# Substitutions at an antibody interface with a Tox-MPTase3 protein

The target, a Tox-MPTase3 domain-containing protein from Alphaproteobacteria: MRMSFVDQALFRKFRTYVKDDMPEVAKVGKIRRAFQRYGQLDRASLERALRWGEQPTIDVTPLSGSYGEFVPTPGNNVIKIDTDLVRKFEAGTDLVKTRSGAKVHLAGVTILHEMIHWADNIDGTDYPGEEGEKFERMVYGKVLHL

The starting antibody Fv: VH: QVQLQESGPGLVAPSQSLSITCTVSGFSLTDYVVNWVRQPPGKGLEWLGMIDSEGDTYYNSALKSRLSISKDNSKSQVFLKMNSLHTDDTARYYCARLSEIFIRYWGQGTTVTVSS VL: DIVLTQSPASLSASVGETVTITCRASGNVLRRLAWYQQKQGKSPQLLVYYANRLADGVPSRFSGSGSGTQYSLKINSLQPDDFGSYYCQHNFFPLTFGGGTKLEIK

In silico complex, binder last:
């Protein structure tokens, strides 16, 4: 994963989370199986995508009515994350509970949700549908929101 | 009132080092990102680098080997150091603060001439 | 790194005319584009950010537009105070200014 210098400088806790914590999610078997099933992405490709300096790019930008966005055009490697959600991450107010009651960062859930669409788009087509929501149900037990 | 003011040596010999101080007021360096930008006489603007609220630095890749940005939060000062000066480094040097993700507030700039 | 190319490099126009300055990026800058005005001997001043949002205190005769790799600054009904240089700037990968456009008013 990559971020612009300005996003790294302005969203320092989020930068550290993307750089240091996001790569560790590849160690979670349920997350790997969900990416294989809903994103058609194998373990090695998931590990590569989560490594700092690799595609995709995380763009922190204002969004209307969504936490994240991926536009399935050929060759698109940009995942957009809503600026207000990232500000809540920075303040520690984006924590949500899974079905089991564990707390997770909605900003991180949103990144992985959009990565499902990014991964599915690698072959030049994104299959429209709720594959990101299916990912969330499989991994977290429900679709997460604030 | 947000203010930035640059102070530099004016004249520096080639191969020497340049040191410029940006003194800020109206905001805390622990809350904002400060950029350095230069402008050679009669030419355009060139981004040099920036320092964030916690002191991490980000540089123009073409100049990175010669640049060092640092700060002293207690003195409200940001420092630019450039080594191995050439006559092409003659420019007006600005410090400037971000607002959100864009540069909003500029100092007046200080002119540095690199000449024998 | 994404390079910005401005055109024209210089422009002459009369008071009351409308002018358009363009900025082309070598890659998508995702509307992370700003426009600055610099009057002779002065520091740059922010005019437009996020491609089309006016900075506080900027007259509504200035407008920005564009997306992807192509952006424009339009100045309606030119005033004598609009004389100077104009720069586009992106902050995506990394931070880069365009080469500038010098606006001379007749």
């Amino acid at each position: 994963m990559r971020m612009s210098f300005v996003d790294q400088a302005l969203f320092r806790k989020f930068r550290t989370y993307v750089k240091d914590d996001m790569p560790e999610v590849a160690k979670v078997g349920k997350i790997r199986r969900a990416f294989q099933r809903y994103g058609q992405l194998d373990r090695a490709s998931l590990e590569r995508a989560l490594r700092w300096g690799e595609q995709p790019t995380i763009d922190v930008t204002p969004l209307s009515g969504s936490y994240g966005e991926f536009v399935p055009t050929p060759g698109n490697n940009v995942i957009k994350i809503d600026t207000d959600l990232v500000r809540k991450f920075e303040a520690g107010t984006d924590l949500v509970k899974t079905r089991s009651g564990a707390k997770v960062h909605l900003a991180g859930v949103t990144i992985l949700h959009e990565m499902i669409h990014w991964a599915d788009n690698i072959d030049g087509t994104d299959y429209p549908g709720e594959e990101g929501e299916k990912f969330e149900r499989m991994v977290y037990g429900k679709v997460l929101h604030l | 009132q947000v203010q930035l003011q640059e102070s530099g040596p004016g004249l520096v010999a080639p191969s020497q080092s340049l040191s410029i101080t940006c003194t800020v007021s109206g905001f805390s360096l622990t809350d904002y990102v400060v950029n350095w930008v230069r402008q050679p006489p009669g030419k355009g603007l060139e981004w040099l680098g920036m320092i964030d609220s916690e002191g991490d630095t980000y540089y123009n890749s073409a100049l990175k080997s010669r640049l060092s940005i640092s700060k002293d939060n207690s003195k409200s000062q940001v420092f630019l150091k450039m080594n191995s000066l050439h006559t092409d480094d003659t420019a007006r040097y600005y410090c400037a603060r971000l607002s959100e993700i864009f540069i909003r507030y500029w100092g007046q700039g200080t002119t540095v001439t690199v000449s024998s | 790194d994404i390079v910005l190319t401005q055109s024209p490099a210089s422009l002459s126009a009369s008071v009351g005319e409308t002018v358009t300055i363009t900025c082309r990026a070598s890659g998508n800058v995702l509307r992370r584009l700003a426009w600055y005005q610099q009057k002779q001997g002065k520091s740059p001043q922010l005019l437009v950010y996020y491609a089309n949002r006016l900075a506080d205190g900027v007259p509504s005769r200035f407008s920005g537009s564009g997306s992807g790799t192509q952006y424009s600054l339009k100045i309606n009904s030119l005033q004598p105070d609009d004389f100077g240089s104009y720069y586009c700037q992106h902050n995506f990968f990394p931070l880069t200014f365009g080469g500038g456009t010098k606006l001379e008013i007749k």

The site centres on a target helix presenting nonpolar Phe5, Val6, Ala9 and Leu10, followed by Arg12 and Arg15. Target Asp7 and Asp59 form an acidic patch near strands carrying Thr57 and Val78.

Antibody residues are marked HC (heavy chain) or LC (light chain) and numbered sequentially along each chain. All structures and effects of substitutions are computed predictions, not measurements. Each mutant is built on and compared with the reference, the best design so far.

## HC Glu54→Tyr and LC Leu95→Phe

How does this mutant bind compared with the reference?

Result: It is predicted to bind far more weakly and is discarded.

Both rings keep their predecessors' partners, HC Tyr54 against target Arg12 and LC Phe95 against target Val6. However, HC Asp52 loses its salt bridge to target Arg12, and HC Leu98 leaves target Leu10. The added bulk may unsettle the fit along the helix.

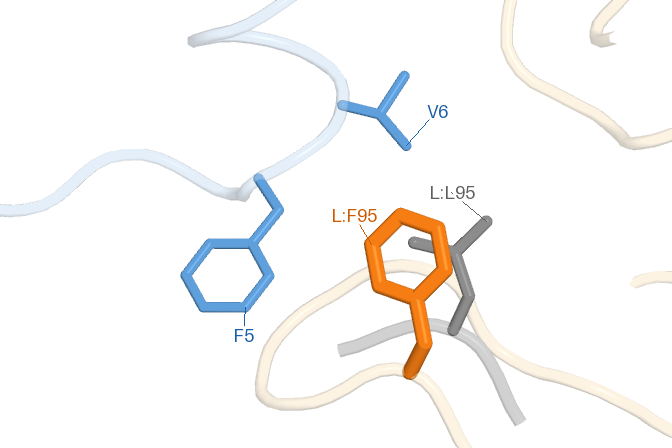
LC Leu95→Phe, with the old side chain gray, the new one orange, and target Phe5 and Val6 blue. Each close-up shows one of several predicted models, with close polar atoms joined by dashes; a bond that most other predictions lack is treated as absent in the text.

## HC Val33→Leu and HC Asp52→Val

What is the consequence for binding?

Result: Greatly reduced binding is predicted, so the reference stays.

Both original residues touch target Ala9, and HC Asp52 also pairs with target Arg12. The mutant cannot be placed reliably on the target, so crowding and the lost charge are only possible explanations.

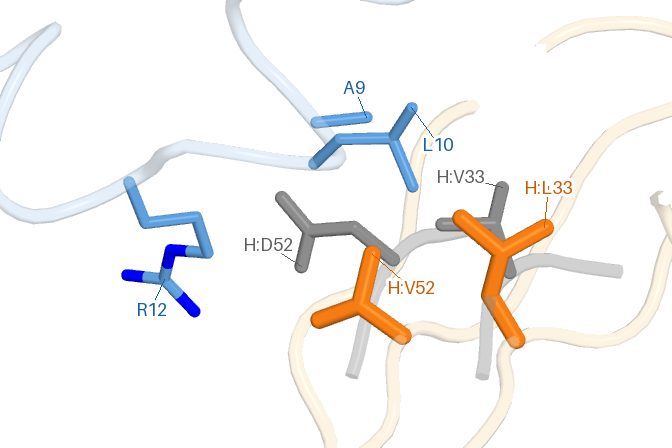
HC Val33→Leu and Asp52→Val near target Ala9, Leu10 and Arg12.

## HC Ile101→Leu and LC Arg32→Lys

Is this pair expected to enhance or reduce affinity?

Result: It is expected to reduce affinity sharply and is dropped.

HC Ile101 lies against target Val6 and Leu10. LC Arg32 bridges target Asp7 and Asp59 and hydrogen-bonds to the backbone of target Val60. Lysine keeps the charge but lacks arginine's broad, branched head and may not span that network. The mutant's placement is too uncertain to check this.

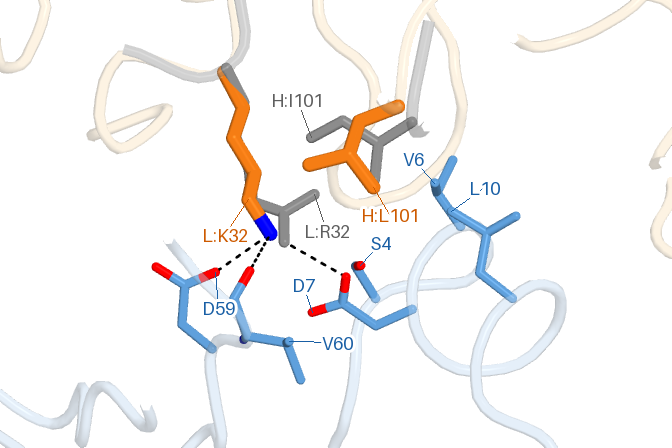
HC Ile101→Leu and LC Arg32→Lys with target Val6, Asp7, Leu10 and Asp59.

## HC Met50→Ser and HC Asp52→Trp

How does binding compare with that of the reference?

Result: Modelled binding is far weaker, and neither substitution is kept.

HC Met50 covers target Phe5 and Val6, while HC Asp52 meets target Ala9 and Arg12. Serine offers less nonpolar surface, and tryptophan replaces a charge with bulk. Either could hurt, but no dependable model of the complex emerges.

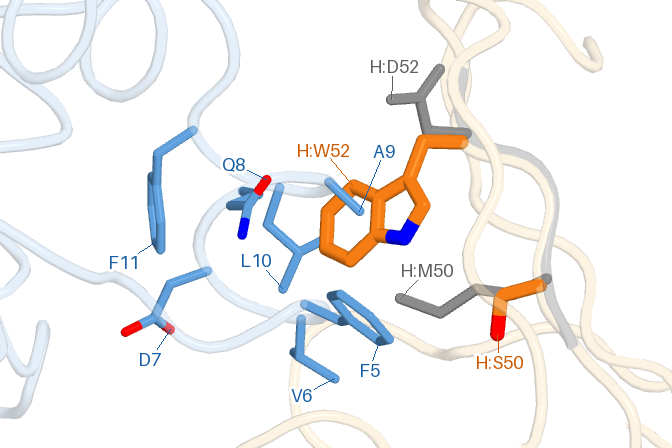
HC Met50→Ser and Asp52→Trp, laid onto the reference's pose, beside target Phe5 through Phe11.

## LC Asn91→Met and LC Phe92→Asn

What do these substitutions do to binding?

Result: Much reduced binding is predicted, leaving the reference unchanged.

In CDR-L3, LC Asn91 touches target Val6 and LC Phe92 rests on target Thr57. The pair reverses which position is polar and which is nonpolar. That may mismatch the surface, though the new contacts cannot be established.

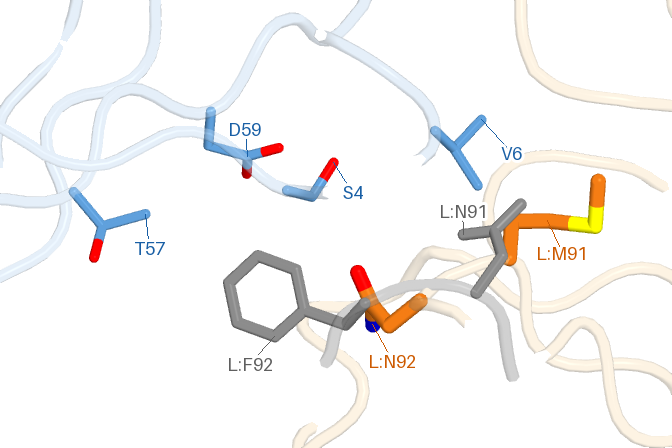
LC Asn91→Met and Phe92→Asn near target Ser4, Val6, Thr57 and Asp59.

## LC Leu30→Tyr and LC Phe93→Gly

Should affinity rise or fall?

Result: It is expected to rise, and this mutant becomes the reference.

LC Leu30 touches target Asp59 and Val78, whereas tyrosine keeps Val78 and hydrogen-bonds to target Asn76. LC Gly93 gives up the ring's contacts with target Arg2, Met3, Ser4 and Thr57, only grazing Ser4 and Phe5. Neighbouring LC Phe92 now reaches target Asp59 and Val78, suggesting that the loops settle better against the strands. Neither substitution can be credited alone.

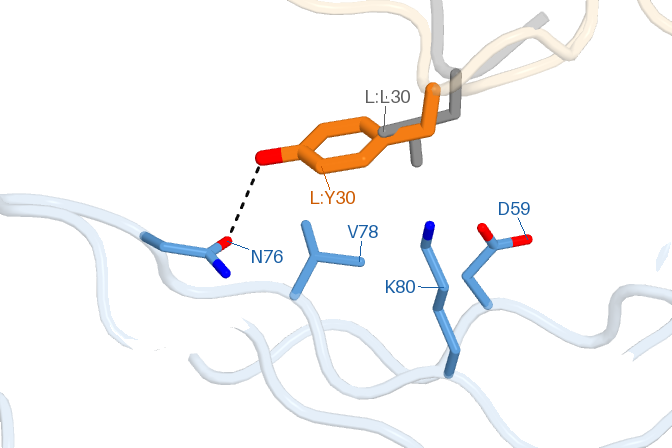
LC Leu30→Tyr among target Asp59, Asn76, Val78 and Lys80.

## HC Tyr58→Trp and HC Ile101→Ala

How tightly does this mutant bind relative to the reference?

Result: It is predicted to bind more tightly and becomes the new reference.

HC Trp58 keeps tyrosine's contacts with target Phe5, Gln8 and Ala9, and lies against target Arg15 instead of hydrogen-bonding to it. HC Ala101 largely withdraws from target Val6 and Leu10. Meanwhile HC Met50 gains target Ala9, HC Leu98 gains target Val6, and HC Asp52 forms a salt bridge with target Arg15, although LC Phe92 leaves target Asp59. Together the substitutions may seat the helix more snugly.

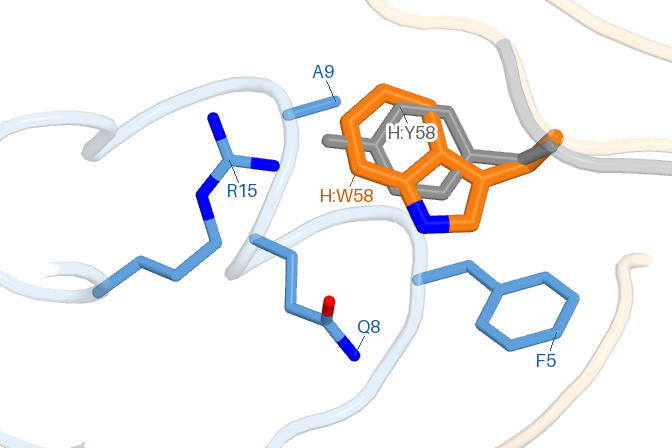
HC Tyr58→Trp beside target Phe5, Gln8, Ala9 and Arg15.

## HC Ala101→Tyr and LC Gly93→Phe

What follows for binding?

Result: Reduced binding is predicted, so alanine and glycine stay.

Where alanine hardly reaches the target, HC Tyr101 contacts target Leu10, Phe11 and Thr83, hydrogen-bonding to the last. LC Phe93 recovers its original partners. Yet HC Met50 loses target Ala9 and HC Leu98 loses target Val6. Contacts gained at the rim may come at the expense of the central fit.

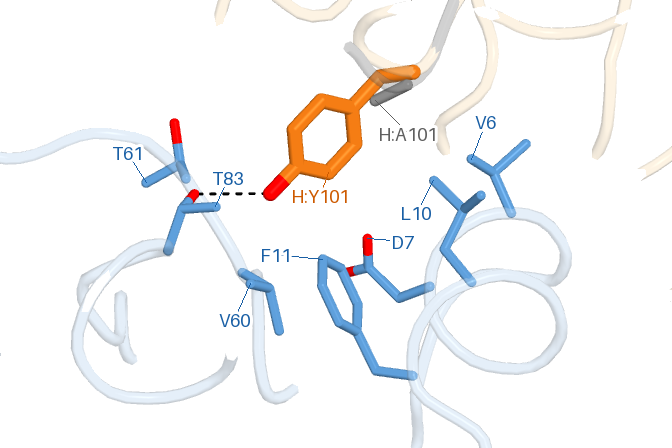
HC Ala101→Tyr with target Val6, Leu10, Phe11 and Thr83.

## HC Leu98→Ile and LC Arg53→Phe

Is this pair likely to enhance or reduce affinity?

Result: It is expected to do neither appreciably, and the reference stays.

HC Ile98 meets target Val6 and Leu10 as leucine does, and LC Phe53 replaces arginine against target Pro62. Preserved nonpolar contact plausibly explains the similar outcome.

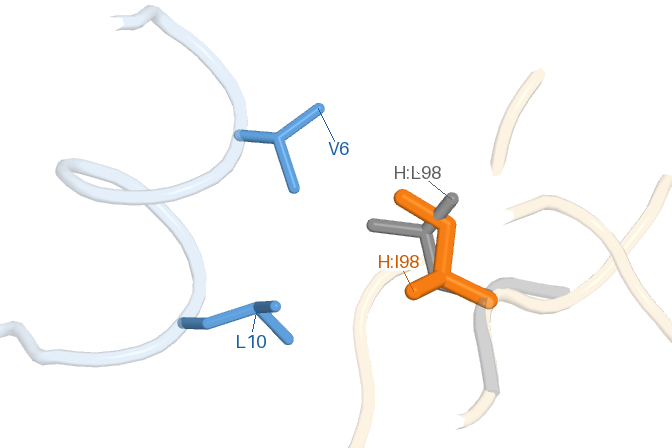
HC Leu98→Ile beside target Val6 and Leu10.

## LC Arg32→Gly and LC Tyr50→Asp

How does this mutant's binding compare?

Result: It is predicted to be far weaker, and the pair is dropped.

Glycine removes LC Arg32's salt bridges to target Asp7 and Asp59 and its hydrogen bonds to target Ser4 and Val60. LC Asp50 only brushes target Pro62, where tyrosine rests in the reference. HC Met50 and Leu98 also lose some helix contact. Removing a positive charge and adding a negative one probably suits this acidic patch poorly.

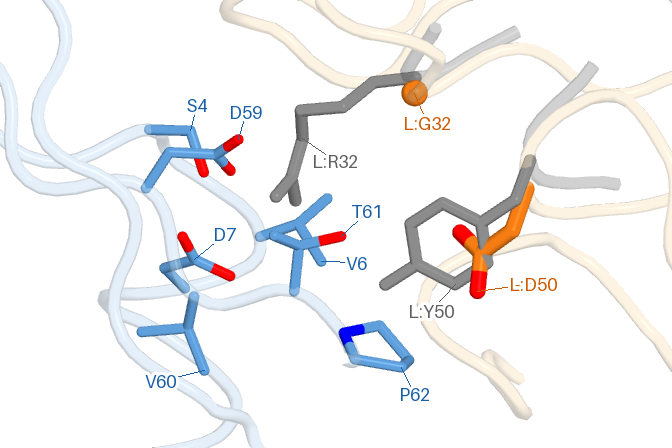
LC Arg32→Gly and Tyr50→Asp near target Asp7, Asp59, Val60 and Pro62.

## HC Trp58→Phe and LC Pro94→Ser

What is the effect on binding?

Result: Essentially unaltered binding is predicted, so the reference is retained.

HC Phe58 keeps target Phe5, Gln8 and Ala9 but loses Arg15, while LC Ser94 touches target Phe5 as proline does. The LC Gly93 backbone gains hydrogen bonds to target Ser4 and Phe5. These may offset the losses, which include LC Arg32's bond to target Ser4.

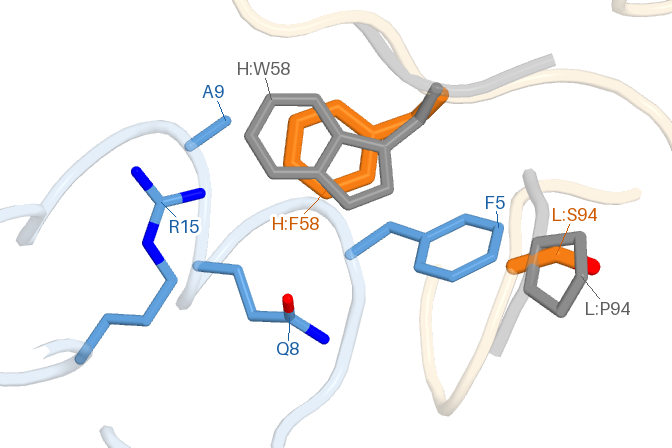
HC Trp58→Phe and LC Pro94→Ser with target Phe5, Gln8, Ala9 and Arg15.

## HC Asp52→Val and HC Trp58→Phe

Is higher or lower affinity expected?

Result: Much lower affinity is expected, and the mutant is discarded.

HC Val52 still touches target Ala9 but cannot pair with target Arg15. HC Phe58 loses target Ala9 and Arg15, and HC Met50 loses target Val6 and Ala9. A new salt bridge from HC Glu54 to target Arg12 does not compensate. Because HC Phe58 is tolerated in the preceding mutant, the lost aspartate is the likelier cause, though it is not tested alone.

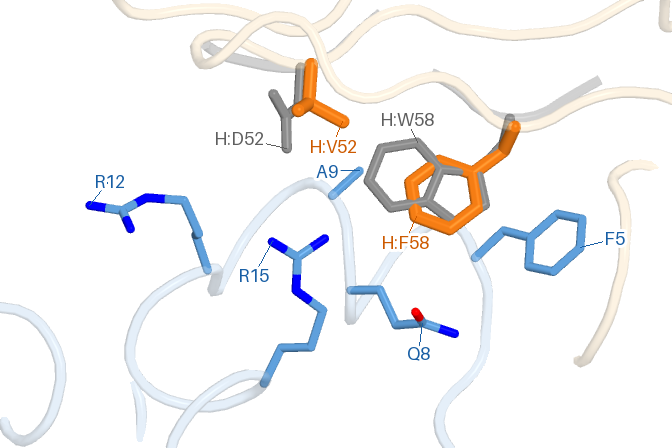
HC Asp52→Val and Trp58→Phe near target Phe5, Ala9, Arg12 and Arg15.

## LC Asn91→Gly and LC Phe92→Arg

How does this mutant bind relative to the reference?

Result: It is modelled to bind far more weakly and is not kept.

LC Arg92 keeps target Val78 and trades the ring's contact with target Thr57 for a salt bridge to Asp59. Unlike asparagine, LC Gly91 scarcely reaches target Val6. HC Trp47 and Met50 also lose target Phe5 and Val6, respectively. A looser enclosure of the helix may outweigh the new charge pair.

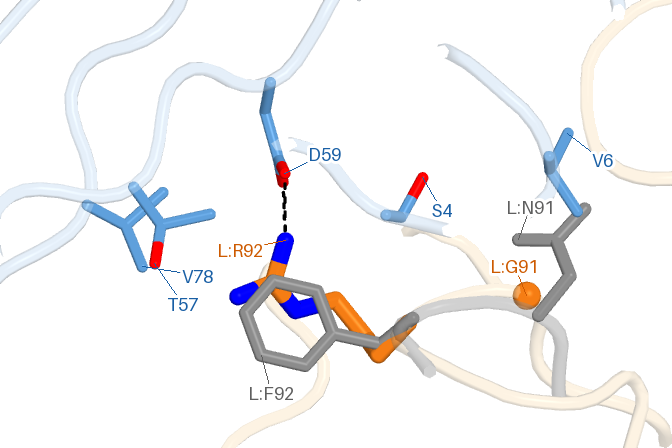
LC Asn91→Gly and Phe92→Arg with target Val6, Thr57, Asp59 and Val78.

## HC Glu54→Asp and LC Phe92→Asn

What happens to binding?

Result: Reduced binding is predicted, and the reference stands.

HC Asp54 adds a salt bridge to the contact glutamate makes with target Arg12, but HC Asp56 loses its own bridge to that arginine. LC Asn92 makes no lasting contact, whereas phenylalanine covers target Thr57 and Val78. With one bridge merely exchanged for another, the missing ring is a plausible but unproven cause.

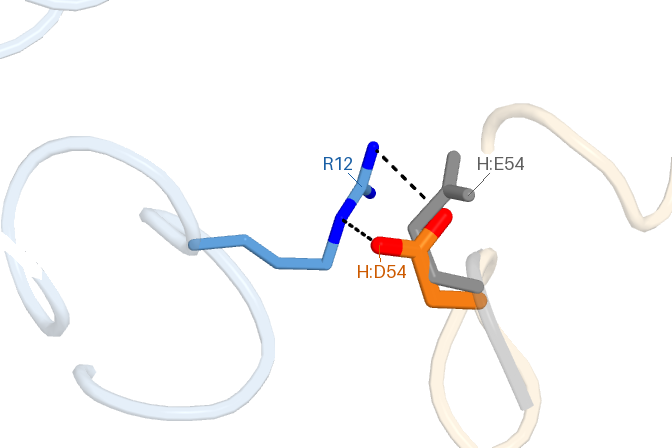
HC Glu54→Asp beside target Arg12.

## What the target wants from a binder

The best design overall: VH: QVQLQESGPGLVAPSQSLSITCTVSGFSLTDYVVNWVRQPPGKGLEWLGMIDSEGDTWYNSALKSRLSISKDNSKSQVFLKMNSLHTDDTARYYCARLSEAFIRYWGQGTTVTVSS VL: DIVLTQSPASLSASVGETVTITCRASGNVYRRLAWYQQKQGKSPQLLVYYANRLADGVPSRFSGSGSGTQYSLKINSLQPDDFGSYYCQHNFGPLTFGGGTKLEIK

It carries HC Tyr58→Trp, HC Ile101→Ala, LC Leu30→Tyr and LC Phe93→Gly, and is predicted to bind more tightly than the starting antibody, with a confidently modelled interface.

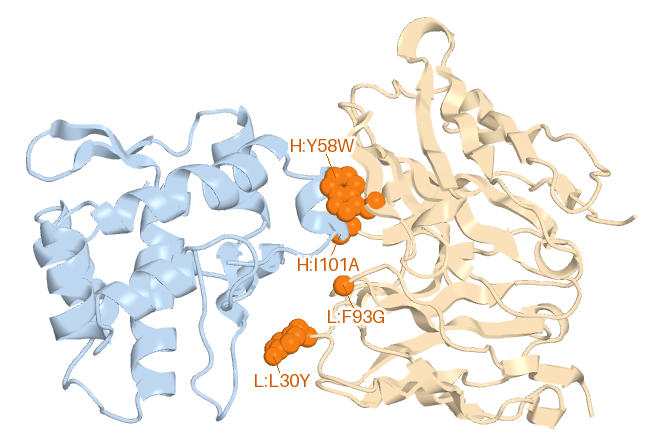
The whole final complex, with the target pale blue, the antibody pale orange and the substituted side chains as orange spheres.

Because substitutions come in pairs, preferences at single positions are inferences. The predictions favor a mostly nonpolar cradle for target Phe5, Val6, Ala9 and Leu10. It is built from HC Val33, Trp47, Met50, an aromatic ring at HC 58, leucine or isoleucine at HC 98, and LC Asn91, Pro94 and Leu95.

Around it they favor matched charges, with HC Asp52 and Asp56 facing the target's Arg12 and Arg15 patch, and LC Arg32 facing target Asp7 and Asp59. Rings at LC 30, 50 and 92 cover target Val78, Pro62 and Thr57, while HC 101 and LC 93 are small in the best combination.

The predictions argue against removing the charge at HC 52 or LC 32, replacing the ring at LC 92 with a polar side chain, or adding peripheral contacts that loosen the fit around the helix.